Engineer: The target is a peptidylprolyl isomerase.

Target sequence: MGVDLETISPGDGRTFPKKGQTCVVHYTGMLQNGRKFDSSRDRNKPFKFKIGRQEVIKGWEEGVAQMSLGQRAKLTCSPDVAYGATGHPGVIPPNATLIFDVELIRIE

Starting nanobody, numbered sequentially along the chain: EVQLLESGGGLVQPGGSLRLSCAASGFSIRLYYMSWVRQAPGKGPEWVSGIAYYNGSTYYADSVKGRFTISRDNSKNTLYLQMNSLRAEDTAVYYCARYDLVRPDSDEGSYYRGQGTLVTVSS

In silico complex, binder last:
Amino acid sequence: MGVDLETISPGDGRTFPKKGQTCVVHYTGMLQNGRKFDSSRDRNKPFKFKIGRQEVIKGWEEGVAQMSLGQRAKLTCSPDVAYGATGHPGVIPPNATLIFDVELIRIE
Amino acid sequence: EVQLLESGGGLVQPGGSLRLSCAASGFSIRLYYMSWVRQAPGKGPEWVSGIAYYNGSTYYADSVKGRFTISRDNSKNTLYLQMNSLRAEDTAVYYCARYDLVRPDSDEGSYYRGQGTLVTVSS
């Protein structure tokens, strides 16, 4: 079913990313069993990407577009919007659902 | 700027050993999932081994288990691959890679890698 979004902390409810804008986020990525596989927070450095440019997995393209400025949300990405049947050996199992805690800090 | 510089490749006989190094700059390897990927002539990329940043767990492709060992020295910001009992099938350009596991994995641009180091296993 693609991506499911659950709000952790609300954003402004009116400022949403538009195609081509740079989203500045913090995120933590986890498997469904809670195992962390990646985190910008561990690096103490926000991650930037241009939305609508296929710079991130489909689950992020769809999910972050639904987030307003300042929002922190849990994105649950089914395999078809993440890494599918292939996964990443040793890190992301085949057919894994990925969970991301994402905070949209700024749109530039 | 993220840079990865692989070295240590060369010509080696079957059954021999090599140790590959990957010097990283522009980021700390202790904070990322790091891996080795190889590409044989005329073939697509093949993941070889990886090391998780959060607990140091190591992972290996079945084709190299028991023969290759991934390790890192966080103080030197350097990733290593110790390759033992080499076979002709191990001939490839070896790349070290840093994964940003939010990016698509559909092409060479889905993670950062260096220019590679050639390993040729031949009698």

Analyst: Every structure and outcome here comes from computational prediction rather than measurement.

Engineer: The first candidate is D105L, in the binder's CDR3. The aspartate lies against target Y83 and H88 and hydrogen-bonds to H88. What does leucine do?

Analyst: Predicted affinity is higher, so D105L becomes the reference, the design to beat. Leucine touches both residues without the hydrogen bond. These rings may suit an uncharged neighbor better than a carboxylate, which is costly to remove from water.

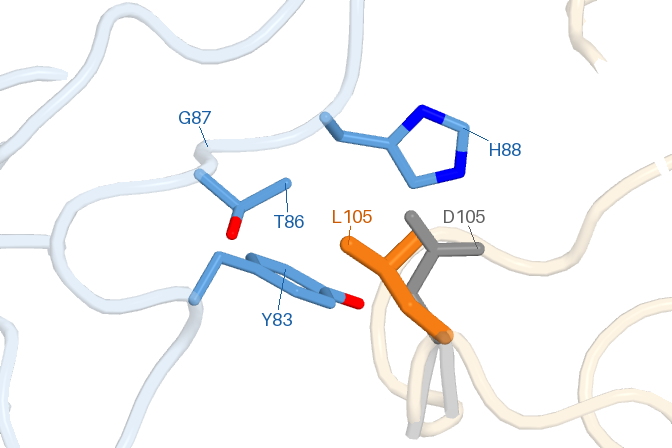
Binder D105L beside target Y83 and H88, with the old side chain gray, the new one orange and target residues blue. Throughout, dashed lines are the polar contacts of just the one model drawn; the text goes by what most predictions agree on, which may be fewer bonds.

Engineer: How about Y53A+R103Y? In CDR2, Y53 touches target D38 and D42, hydrogen-bonding to D42 and the S39 backbone. In CDR3, R103 rests on target F47 and bonds to the E55 backbone, while its own backbone bonds to target Y83.

Analyst: The pair is predicted to destabilize the complex and is dropped. No reliable binding arrangement emerges, and the two mutations' effects cannot be separated.

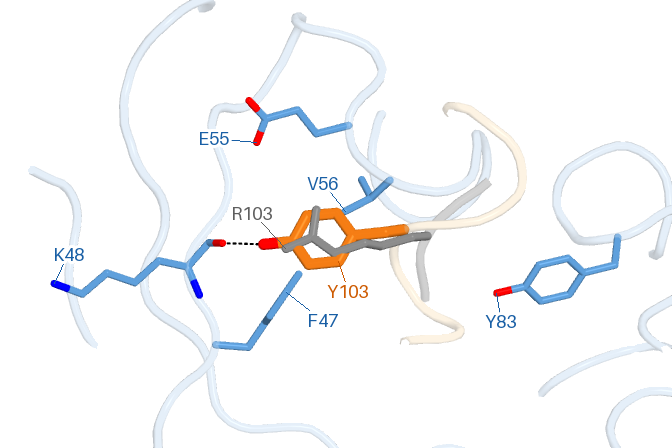
Binder R103Y with target F47, E55 and Y83.

Engineer: And R103L alone, replacing that arginine beside target F47, E55 and Y83?

Analyst: Predicted affinity is lower than for the reference. The backbone bond to target Y83 survives, but the F47 contact and E55 bond disappear. Leucine probably lacks the reach, and its side chain cannot donate a hydrogen bond.

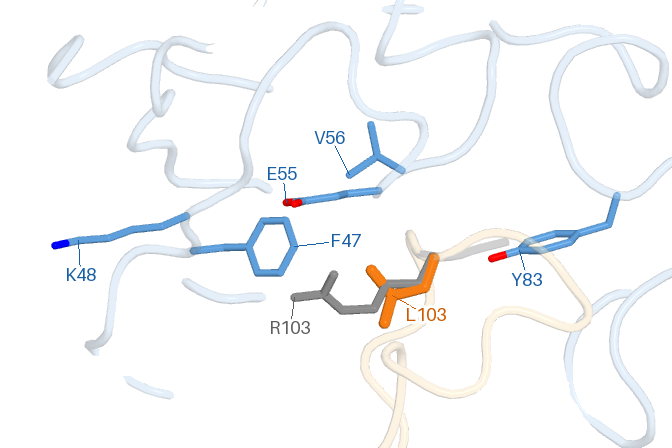
Binder R103L near target F47, E55 and Y83.

Engineer: Y53A+L105F removes the tyrosine at target D38, S39 and D42 and changes the leucine against target Y83 and H88. How does it fare?

Analyst: It is predicted to stabilize the complex, and both mutations enter the reference. F105 touches target Y83, H88 and now P89, while A53 only grazes target F37. Binder L31 gains contact with target D42, binder Y54 hydrogen-bonds to that same aspartate, and binder Y33 reaches target H88, though framework W47 leaves target G90. Neighbors may be compensating for the missing tyrosine, but neither mutation can take the credit alone.

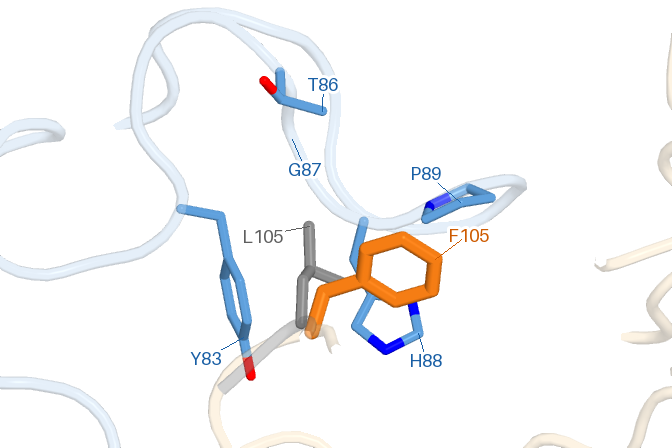
Binder L105F beside target Y83, H88 and P89.

Engineer: What about D100I in CDR3? The aspartate touches target F47 and forms a salt bridge with R43, but sits near the target's negative D38.

Analyst: Predicted affinity is much lower. Isoleucine keeps the F47 contact but cannot form the salt bridge, and binder Y59 loses its bond to the target G90 backbone. Pairing with R43 seems to outweigh any repulsion from D38.

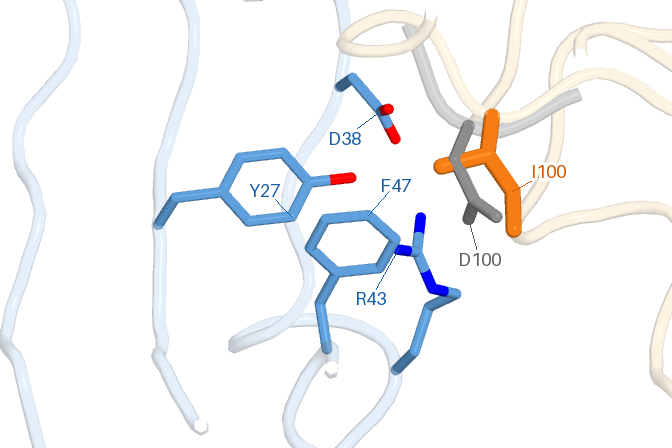
Binder D100I among target D38, R43 and F47.

Engineer: Next is R103T. In this reference, the arginine touches target F47 and makes its backbone bond to target Y83.

Analyst: Threonine is predicted to destabilize the complex, so arginine stays. Only the backbone bond remains, suggesting that a short polar side chain cannot reach across to F47.

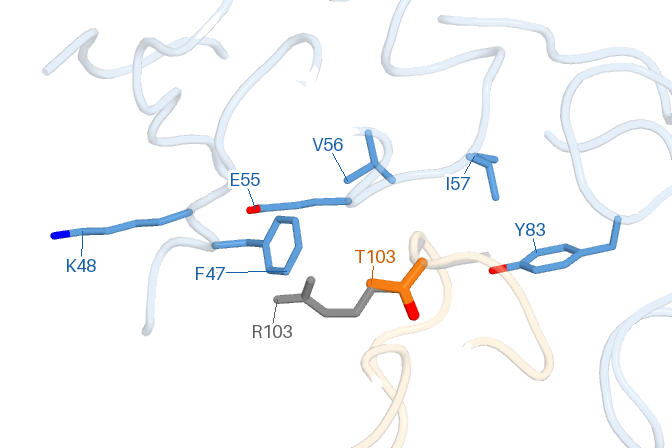
Binder R103T with target F47, E55 and Y83.

Engineer: D100M puts a flexible side chain in place of the aspartate by target D38, R43 and F47. What happens?

Analyst: The predicted destabilization is large. Methionine touches F47 without the salt bridge, and binder L101 loses its packing against target D38. Branched and flexible hydrophobic replacements fare alike, which points to the missing charge.

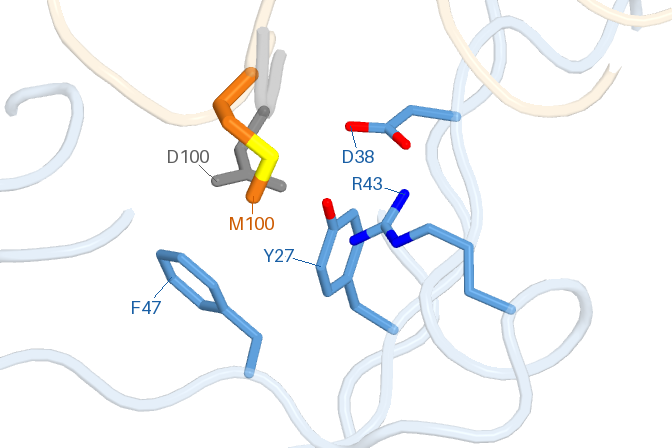
Binder D100M near target D38, R43 and F47.

Engineer: In CDR1, Y33 lies against target H88 and V91 and hydrogen-bonds to the P89 backbone. What does Y33R do?

Analyst: It lowers predicted affinity sharply. The binder's placement is too uncertain to describe new contacts. Plausibly, this target loop favors a flat ring with a hydroxyl over a flexible, charged chain.

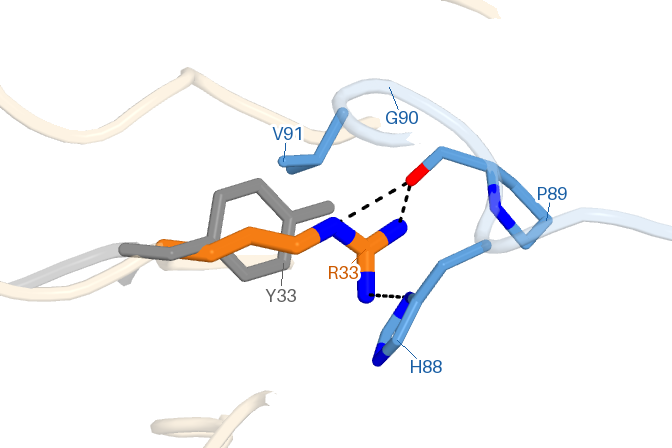
Binder Y33R at target H88, P89, G90 and V91.

Engineer: Its neighbor Y32 both touches and hydrogen-bonds to target R43. How does Y32F compare?

Analyst: Predicted affinity is lower. The ring still meets R43, but the hydrogen bond goes with the hydroxyl. Binder D100 also loses its salt bridge, so the hydroxyl may help position target R43 for that pairing.

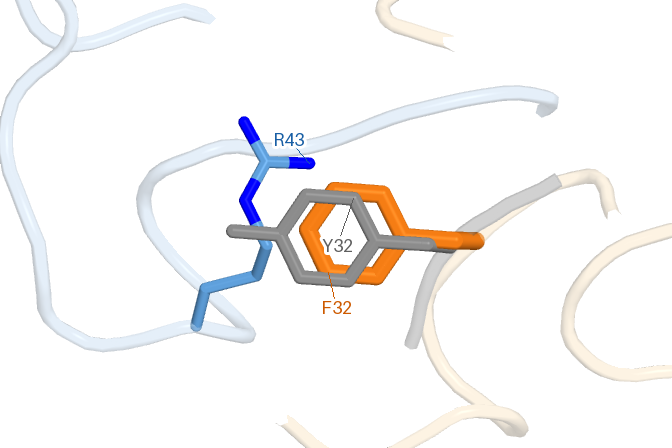
Binder Y32F beside target R43.

Engineer: Consider V102M+P104Y in CDR3. V102 sits among target Y27, F47, W60 and F100, with a backbone-to-backbone bond to I57. Binder P104 touches target E55 and V56.

Analyst: Together they are predicted to destabilize the complex greatly. Methionine keeps the aromatic contacts and touches I57, but the backbone bond is gone. Y104 lies against target Y83 and H88 instead of E55 and V56, and binder D100 loses its salt bridge. The loop probably sits differently, though either mutation could be responsible.

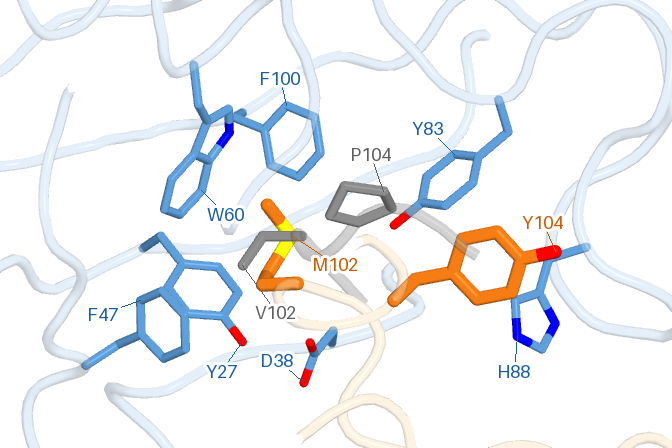
Binder V102M+P104Y with target Y27, F47, W60, Y83, H88 and F100.

Engineer: F105A removes the ring that touches target Y83, H88 and P89. What follows?

Analyst: Predicted affinity is essentially unchanged, and the reference keeps F105. Alanine touches only Y83, while binder W47 regains target G90. The phenyl ring apparently adds little overall, a reason for caution in crediting it for the earlier gain from Y53A+L105F.

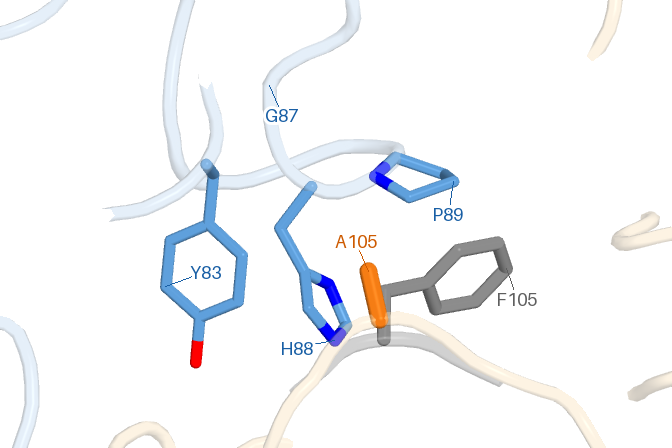
Binder F105A near target Y83, H88 and P89.

Engineer: And F105Y, adding a hydroxyl to that ring against target Y83, H88 and P89?

Analyst: Predicted affinity is much higher, and the reference now carries Y105 alongside A53. Tyrosine touches the same residues. Binder W47 regains target G90, and binder Y59 trades its bond to the G90 backbone for one to target R35. The new hydroxyl has no evident bonding partner, so a subtle repositioning may help, but the contacts do not fully explain so large a gain.

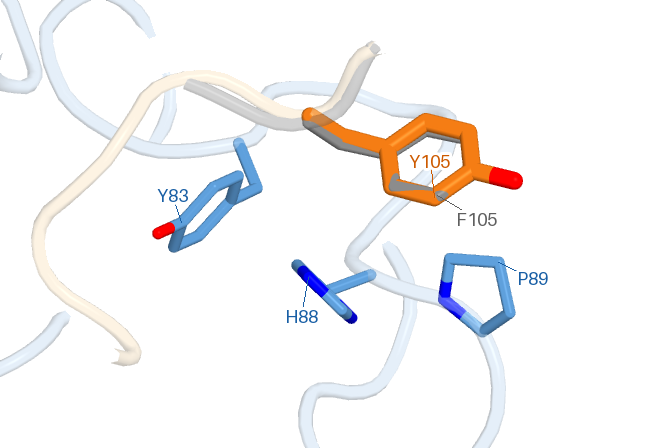
Binder F105Y beside target Y83, H88 and P89.

Engineer: What if Y105P replaces the tyrosine now resting on target Y83, H88 and P89?

Analyst: Proline is predicted to destabilize the complex severely. It touches only Y83, and binder N55 and Y59 both lose hydrogen bonds to target R35. Since alanine matches phenylalanine, lost ring packing is probably not the whole explanation. Proline gives up tyrosine's particular advantage and may also strain the loop.

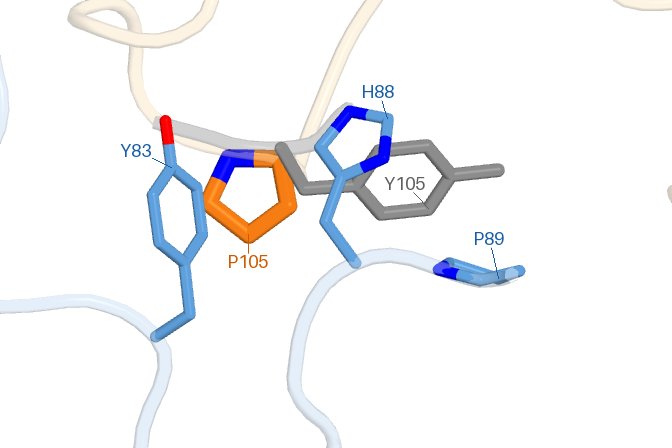
Binder Y105P with target Y83, H88 and P89.

Engineer: How does R103L behave in this reference, where arginine touches target F47 and has hydrogen bonds to the target's E55 backbone and Y83?

Analyst: Here predicted affinity is far lower, and no dependable arrangement of the complex emerges. The direction matches the earlier leucine and threonine candidates, consistent with a need for arginine's length and polar tip.

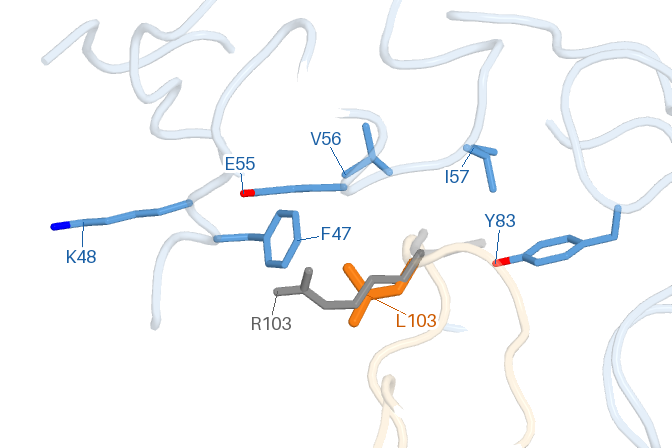
Binder R103L among target F47, E55, V56 and Y83.

Engineer: Take L31N+Y59S. In CDR1, L31 touches target D42 and R43. In CDR2, Y59 lies against target G90 and V91 and hydrogen-bonds to R35.

Analyst: This candidate has lower predicted affinity. N31 keeps only the R43 contact. S59 touches target G90 and bonds to its backbone but gives up V91 and R35, and binder N55 also loses its R35 bond. Reduced surface coverage may be the cause, though the loss cannot be assigned to either mutation.

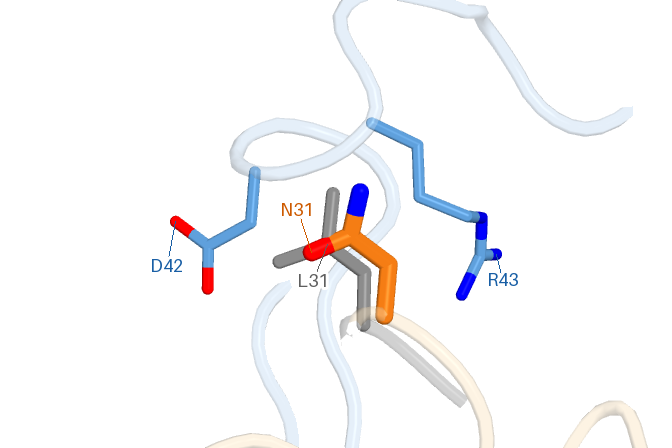
Binder L31N near target D42 and R43.

Engineer: Y32E puts a negative charge where tyrosine touches and hydrogen-bonds to target R43. What is the result?

Analyst: A large destabilization is predicted. Glutamate forms a salt bridge with R43, but sits near target D38, and binder D100 loses its own bridge to R43. The new pair seems merely to replace an existing one, while sacrificing the ring's packing.

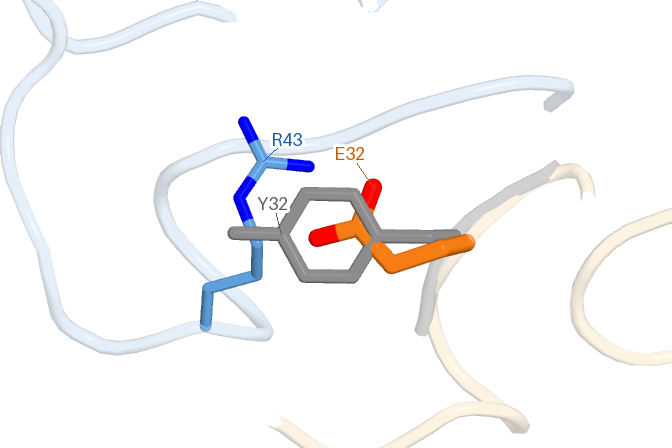
Binder Y32E beside target R43.

Engineer: What about V102F? The valine occupies the pocket of target Y27, F47, W60 and F100, with its backbone bonded to I57.

Analyst: Predicted affinity drops steeply, and the binder cannot be placed with confidence. Phenylalanine is chemically suited to an aromatic pocket, but may be too bulky to fit while preserving the backbone bond.

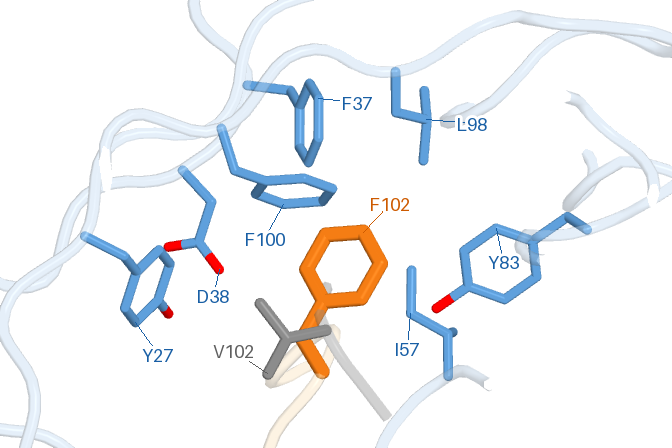
Binder V102F among target Y27, F37, I57 and F100.

Engineer: Y105D restores the starting aspartate in place of the tyrosine against target Y83, H88 and P89. How does it compare?

Analyst: It is predicted to destabilize the complex strongly. Aspartate only brushes H88. Binder W47 loses target G90, binder N55 its bond to target R35, and binder D100 its salt bridge. As with the first candidate, negative charge appears poorly suited to this patch.

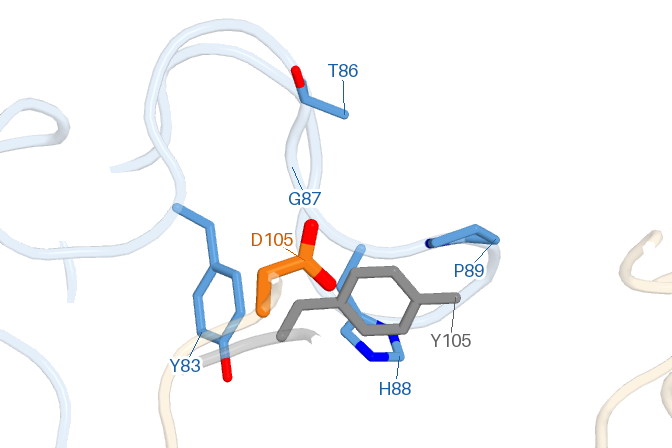
Binder Y105D near target Y83, H88 and P89.

Engineer: Which design comes out best overall?

Analyst: The one carrying Y53A+D105Y relative to the start. Its predicted affinity is much higher than the starting nanobody's, and its interface is modelled with confidence.

Final sequence: EVQLLESGGGLVQPGGSLRLSCAASGFSIRLYYMSWVRQAPGKGPEWVSGIAAYNGSTYYADSVKGRFTISRDNSKNTLYLQMNSLRAEDTAVYYCARYDLVRPYSDEGSYYRGQGTLVTVSS

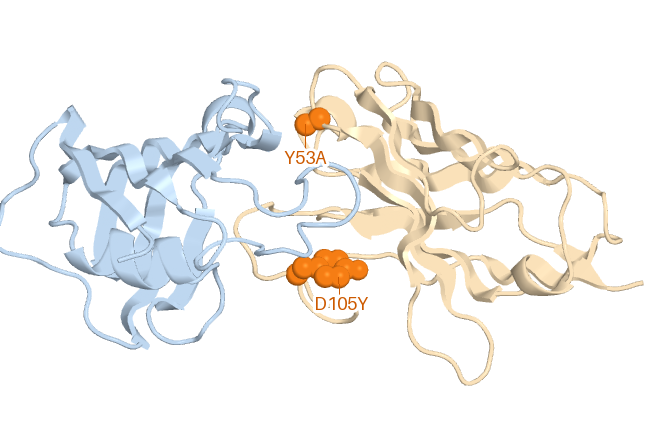
The final complex, with the target pale blue, the binder pale orange and the side chains changed by Y53A+D105Y as orange spheres.

Engineer: What does this target want from a binder?

Analyst: The predictions favor a CDR3 with compact, hydrophobic V102 in the target's aromatic pocket, negative D100 paired with target R43, and long R103 reaching target F47 and E55. At binder position 105, tyrosine is preferred against target Y83, H88 and P89. Binder L101 and P104 also sit in the interface, though no candidate isolates their contributions.

In CDR1, they favor tyrosines that both pack and hydrogen-bond: Y32 at target R43, and Y33 at the target loop from H88 to V91. Keeping binder L31 and Y59 is supported only as a pair, and position 53 can be small in this setting.

They disfavor extra bulk at binder position 102, hydrophobic replacements at 100, shorter side chains at 103, aspartate or proline at 105, and charged residues in place of the CDR1 tyrosines, even when the charge makes a new salt bridge.